# Side-chain replacements in a minibinder against a bacterial protein phosphatase

The target is a bacterial protein phosphatase, possibly just one domain: MQPLFWLEEGELAGSRGPVGQNWDFDELQRSGIGAVLSLADNVAAYWPQSQFEFACIPLPSGEAPLDADLRRCVEQLPKALDFIQRQRAAGLGVLVHCESGQNRTCLLLAYYLMEHGVAPLHAVARIRAVADAAFDSHGWDQFVFDVLYALQE

We start from this 84-residue minibinder: MLEKVERLEAEFPGDPEASKVFNAAYYLLYLIEKLRRSPGASRSERRRLRRRIRRAAERVLELASRVDSERIFEIVDEVLRAAQ

Predicted complex (target, then binder):
């Protein structure tokens, strides 16, 4: 069983980071994933880049996010979304991960939904439906909306 | 209050003008919660947030005036009272 959750079956998934995980890369590829987007630093070596298109677009981590974290997310999230859209246009499913899979990964997936016409409140609710620990770190329940509304402007 | 607005929204599927009202109400409620959860904010930060709340409330009223629904008017009145 793969340690991931699907937002769109076979097309877009989220997960925790690869450290301490025992991935079956061939099974992952057979499920539709052909691209991996890391929102955490220093994990490129874990992903076999002969099998997967890979990008690293780091987002701020940690509890109690600050105003600088908001500005960084607003800067980086459009680049991350662009990677997802390019890979999907090429026919590849995309796996997004960070460290825990609860905050940064879920933030990007909520932003993806928002950019597909889903209001921020509903986007967050839909992410929580597939990742029940989404945004549970201290301060993230408010921070996700700070980011999404800033990106709507 | 948020749950109340969500329940009413479910009764207006595919209605773009009603959707604009509900989305504006969600934004207003988000701003109110943000103000409530910022005890360490400076006086100027709180003043800016209160101005945003006022503008968001005015937007909800404007959008609601374009929709012929007594139920939407009622929920907007409740949301605006919560903004005070």

All structures and outcomes here are model predictions, and experiments might tell a different story.

## Trial 1: N23H and Y30R

We begin on the binder's second helix. Asn23 grazes target Ala119, while Tyr30 rests against target Phe145, Asp146 and Tyr149 and hydrogen-bonds to the aspartate.

Computed binding goes down sharply, and the binder has no reliable placement. Arginine could pair with an aspartate, but probably cannot reproduce a ring's fit against aromatic neighbours, and N23H may contribute too. The starting design remains our template, the best so far.

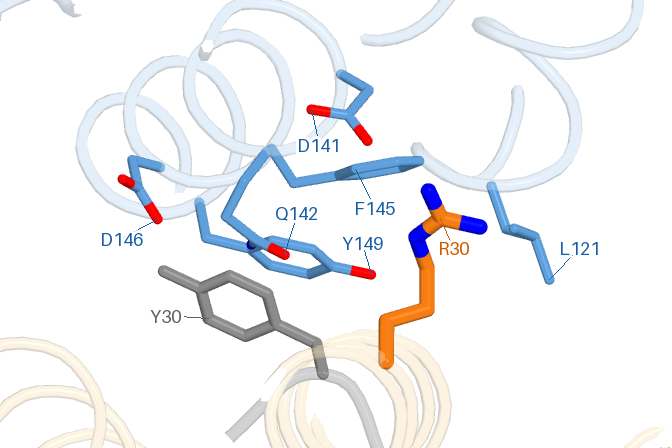
Y30R near target Phe145, Asp146 and Tyr149, with the old side chain gray, the new one orange and target residues blue. In every panel, a dashed line is a polar contact in that particular model; the text follows the consensus of the predictions, so the two can differ.

## Trial 2: Y30H and K34E

Now binder Tyr30 becomes a smaller ring, and Lys34, one turn along, reverses its charge. Both engage target Asp146, the lysine through a salt bridge.

This variant ranks far worse, with no dependable binding geometry. Histidine may fall short of the aspartate, and glutamate would likely repel it.

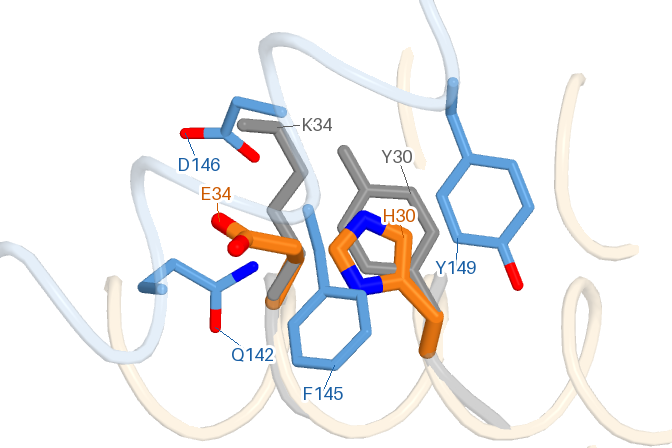
Y30H and K34E laid onto the template's pose, beside target Phe145, Asp146 and Tyr149.

## Trial 3: L2F and R52L

Leu2, on the binder's first helix, touches target Leu121. Arg52, on its third, forms a salt bridge with target Glu153.

The pair is predicted to be deleterious. Neither new residue keeps a steady contact, and binder Tyr26 loses touch with target His122. Leucine cannot supply the missing charge, and phenylalanine may fit poorly where Leu2 sat.

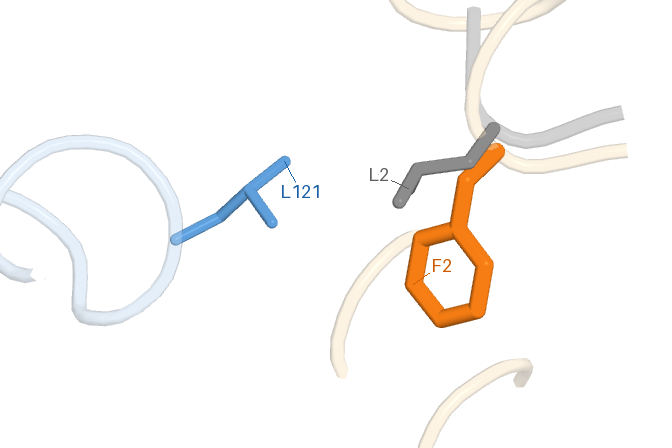
L2F beside target Leu121.

## Trial 4: Y27S and K34E

Binder Tyr27, which lies against target Tyr149, shrinks to serine. Binder Lys34, the partner of target Asp146, again becomes acidic.

The result is far inferior by the score, and its position on the target is uncertain. Lost aromatic packing and charge repulsion are both plausible causes.

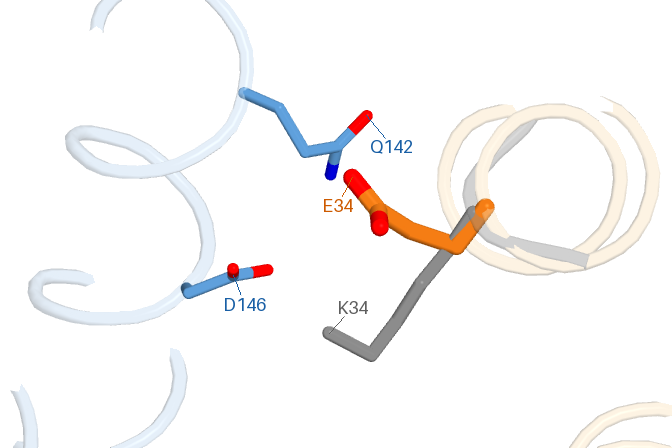
K34E overlaid on the template's pose, near target Gln142 and Asp146.

## Trial 5: E9M, N23L and Y30W

On the binder's first helix, Glu9 hydrogen-bonds to target His122. It turns hydrophobic, as does Asn23, near target Ala119, while Tyr30, against target Phe145 and Tyr149, grows to tryptophan.

Predicted binding drops steeply, and no convincing complex emerges. Methionine gives up the carboxylate, and tryptophan may be too bulky, but we cannot separate the effects.

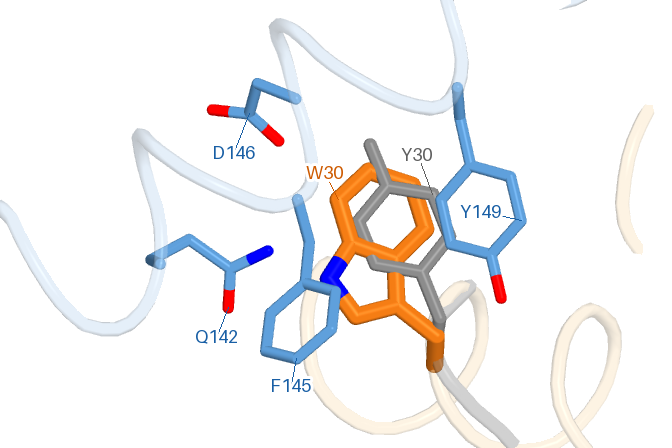
Y30W placed on the template's pose, with target Phe145, Asp146 and Tyr149.

## Trial 6: Y27E, Y30M and R37Y

Here the binder gives up both tyrosines that touch target Tyr149. Further along the second helix, tyrosine replaces Arg37, which pairs with target Asp141.

The combination ranks far worse and cannot be placed with confidence. Flexible side chains are probably poor substitutes for the rings, and binder Glu27 would add negative charge near target Glu153.

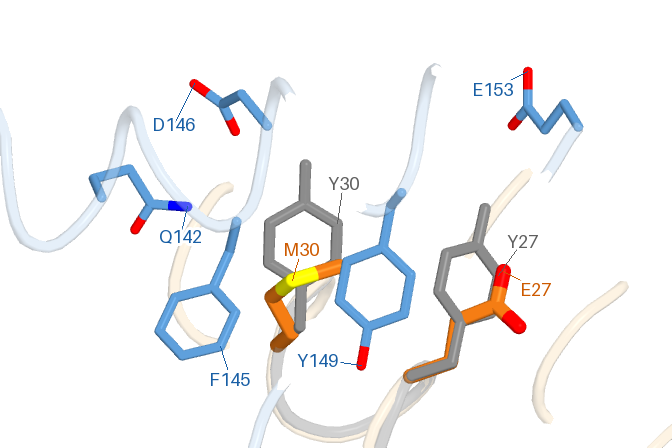
Y30M and Y27E laid onto the template's pose, near target Phe145, Asp146, Tyr149 and Glu153.

## Trial 7: E6L and Y27H

Binder Glu6, on the first helix, leans on target Leu121, and binder Tyr27 on target Tyr149.

Computed binding goes up, and both replacements enter the template. Binder Leu6 keeps the Leu121 contact, presumably a better hydrophobic match. Binder His27 still meets target Tyr149 and adds packing and a hydrogen bond with target Glu153, so a polar ring may suit this spot. Either replacement could account for the gain.

Elsewhere, binder Glu9 and Asn23 settle against target His122 and Ala119, respectively. The binder also loses contacts: Leu2 with target Leu121, Arg37 with target Asp141, and Tyr30's packing, though not its hydrogen bond, with target Asp146.

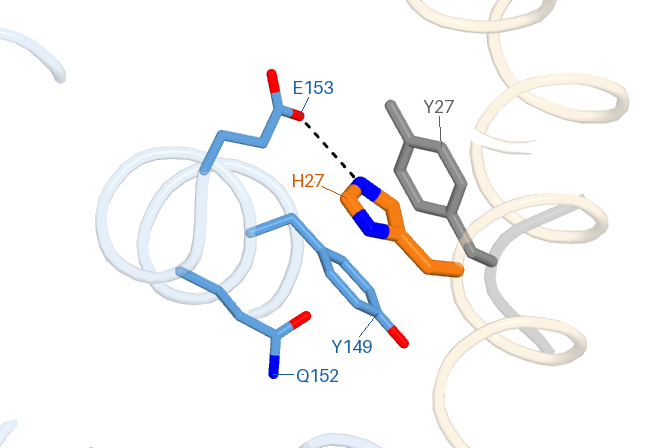
Y27H with target Tyr149, Gln152 and Glu153.

## Trial 8: H27F and K34F

Phenylalanine now replaces binder His27, hydrogen-bonded to target Glu153, and binder Lys34, paired with target Asp146.

This design is predicted to bind worse. Phe27 retains only the contact with target Tyr149, and Phe34 merely brushes the aspartate. Binder Arg37 picks up target Gln142 and Asp146, and binder Glu45 is no longer near the like-charged target Asp67. Apparently neither change makes up for the lost polar bonds.

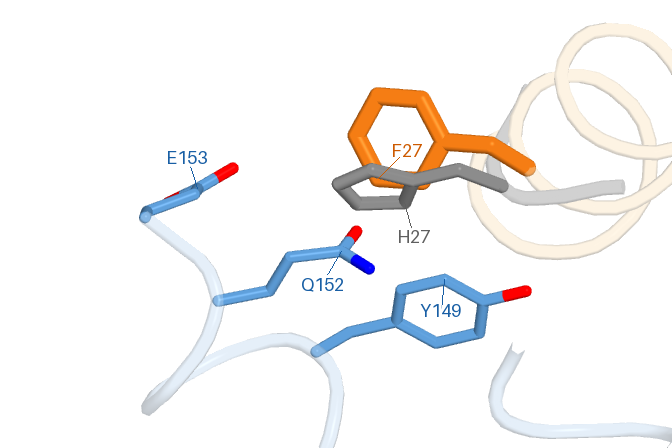
H27F with target Tyr149, Gln152 and Glu153.

## Trial 9: L35Y and E58A

Leu35 and Glu58 sit on the binder's second and third helices, and neither consistently touches the target.

Together the replacements are predicted to be beneficial, so we carry both forward. The new residues make no steady target contact either, which leaves the gain unexplained.

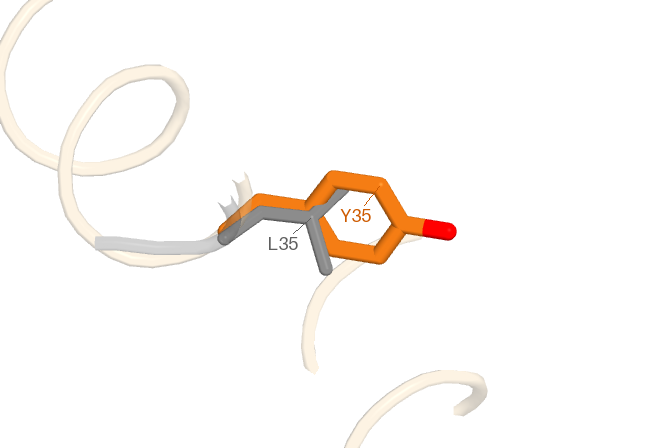
L35Y, with no target residue close enough to draw.

## Trial 10: Y26L and R37Q

On the binder's second helix, Tyr26 sits against target Leu121, while Arg37 only skims target Gln142.

Computed binding goes down. Leu26 lightly touches target Ala119, His122 and Tyr149, and Gln37 has no lasting partner. Binder His27 gains packing and a hydrogen bond with target Gln152, but losing the Leu121 contact, or a positive charge near the target's acids, may outweigh that.

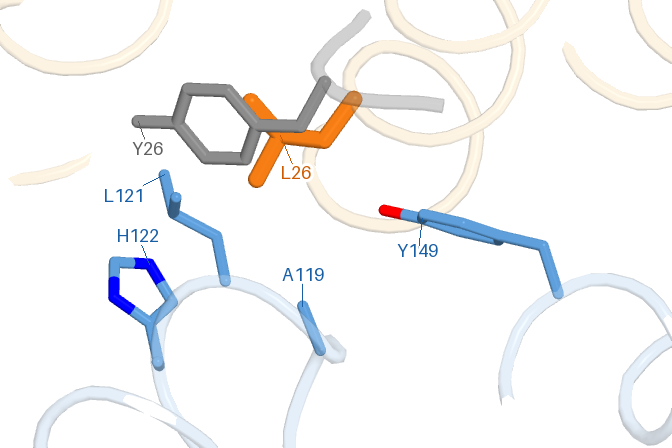
Y26L among target Ala119, Leu121, His122 and Tyr149.

## Trial 11: Y26Q, P39A and V76A

This time binder Tyr26, against target Leu121, becomes glutamine. Alanine replaces Pro39 in a binder loop and Val76 on the fourth helix, neither a steady target contact.

The variant ranks better and becomes the template. Gln26 only grazes the target, and the alanines make no regular contact. However, binder Asn23 and His27 both gain hydrogen bonds to target Gln152, with His27 also packing there. Removing the tyrosine may let the helix settle differently, though His27 gained the same contacts in trial 10 and the alanines could matter too.

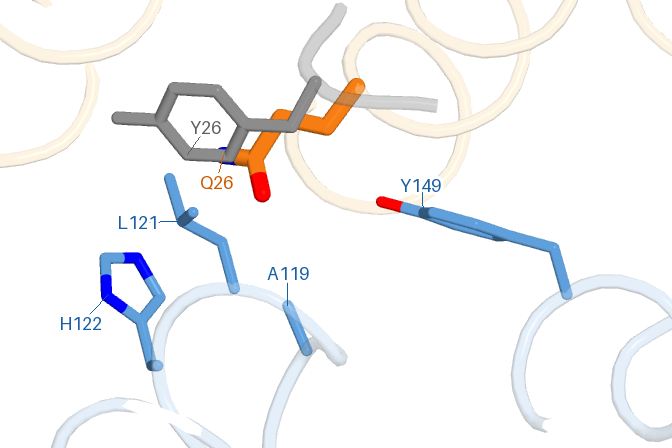
Y26Q among target Ala119, Leu121, His122 and Tyr149.

## Trial 12: E9R and Y30F

Binder Glu9, the partner of target His122, reverses charge. Binder Tyr30 loses just the hydroxyl that bonds to target Asp146.

The predicted effect is strongly deleterious, leaving no trustworthy pose. A ring alone may be insufficient at position 30, although arginine beside the target histidine could also explain it.

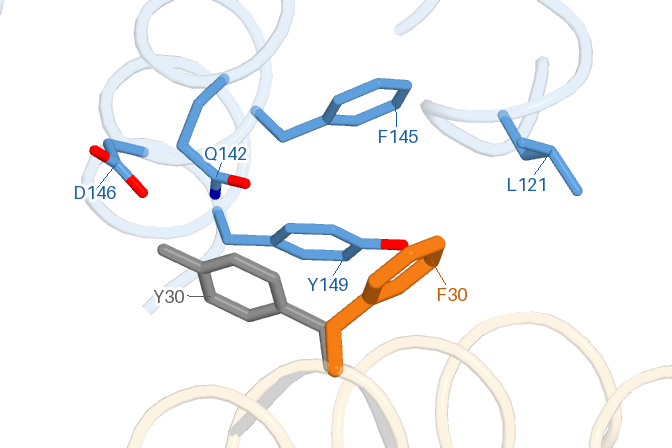
Y30F overlaid on the template's pose, near target Phe145, Asp146 and Tyr149.

## Trial 13: L6Y and Y30E

Next, binder Leu6, on target Leu121, grows to tyrosine, and binder Tyr30, bonded to target Asp146, becomes an acid.

By the score this is far inferior, and the binding geometry is unresolved. Glutamate would likely repel the aspartate and forfeit ring packing, while Tyr6 may crowd the target leucine.

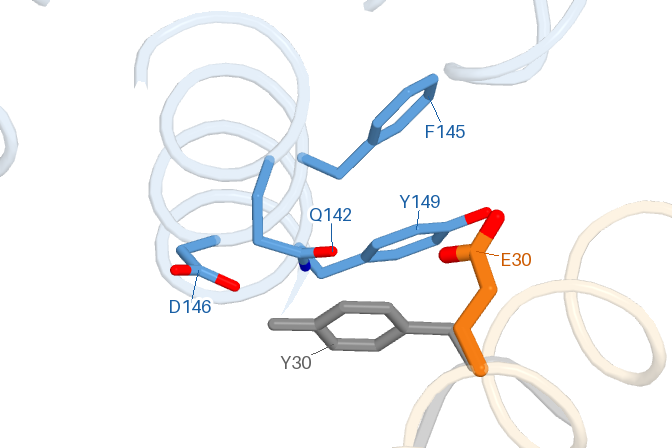
Y30E placed on the template's pose, near target Phe145, Asp146 and Tyr149.

## Trial 14: E11G and F73H

Glu11 and Phe73, on the binder's first and fourth helices, have no regular target partners.

The change is predicted to be about neutral, so the template stays. The new residues also lack partners, consistent with a largely undisturbed interface.

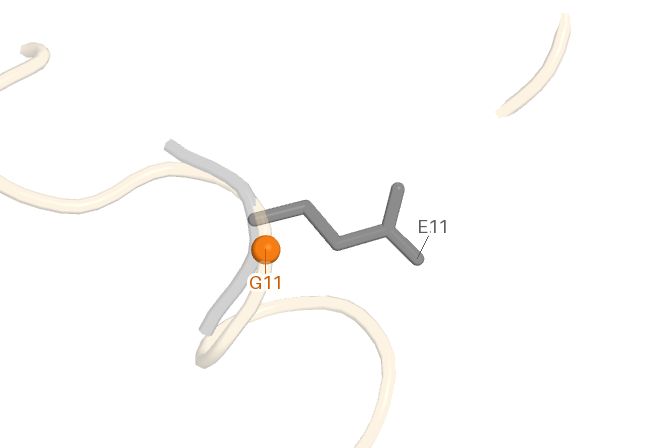
E11G, with no target residue near enough to show.

## Trial 15: Q26L, H27Q and R37S

Binder Gln26 and Arg37 touch the target only lightly. Binder His27 lies against target Tyr149 and hydrogen-bonds to target Gln152 and Glu153.

Computed binding falls a long way. Leu26 stays marginal, Ser37 has no steady contact, and Gln27 keeps only target Tyr149. Binder Asn23 also loses target Ala119 and Gln152. The broken hydrogen-bond network is a likely cause.

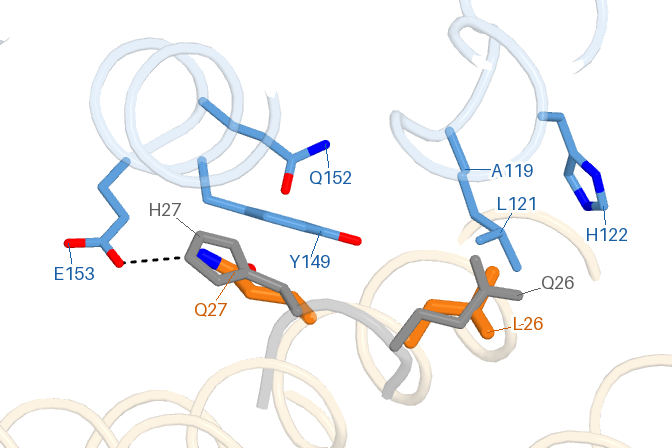
H27Q and Q26L with target Ala119, Leu121, His122, Tyr149, Gln152 and Glu153.

## Trial 16: L6Q, E9Q and R52V

Binder Leu6, Glu9 and Arg52 engage target Leu121, His122 and Glu153, respectively.

Replacing them gives a design that ranks far worse and has no credible placement. Giving up a hydrophobic side chain and two charged ones probably weakens several attachment points at once.

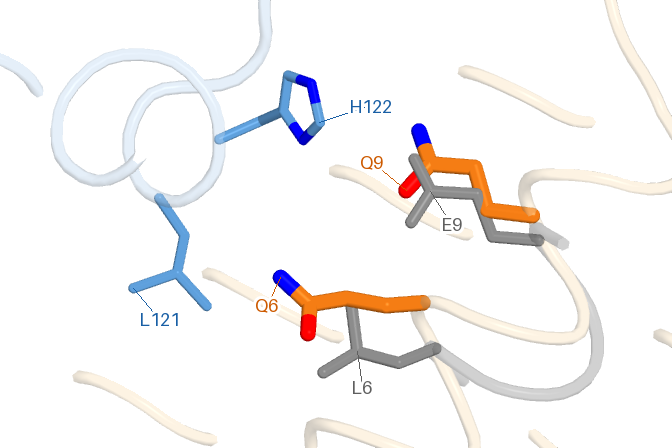
L6Q and E9Q beside target Leu121 and His122.

## The design with E6L, Y26Q, Y27H, L35Y, P39A, E58A and V76A

The template from trial 11 is the overall best. It is predicted to bind far better than the start, with a confidently modelled interface.

Its sequence is: MLEKVLRLEAEFPGDPEASKVFNAAQHLLYLIEKYRRSAGASRSERRRLRRRIRRAAARVLELASRVDSERIFEIADEVLRAAQ

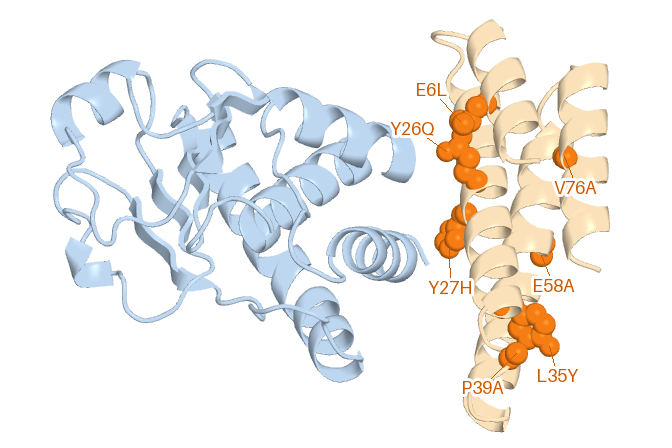
The final complex, with the target pale blue, the binder pale orange and side chains that differ from the start as orange spheres.

So what does this target want? Every trial combines replacements, so preferences at single positions are inferences.

Along the target helix bearing Phe145, Asp146 and Tyr149, the predictions favor rings that also form hydrogen bonds. Binder Tyr30 meets both aromatics and bonds to the aspartate. Binder His27 spans target Tyr149, Gln152 and Glu153, supported by the amide of binder Asn23 at Gln152. Positive charges at binder positions 34 and 52 complement target Asp146 and Glu153. On the neighbouring patch, the predictions favor leucine at binder position 6 against target Leu121, and glutamate at position 9 for target His122.

They disfavor designs that replace binder Tyr30 or Glu9, put an acid at position 34, remove the charge at 52, or give up the hydrogen bonds at 27.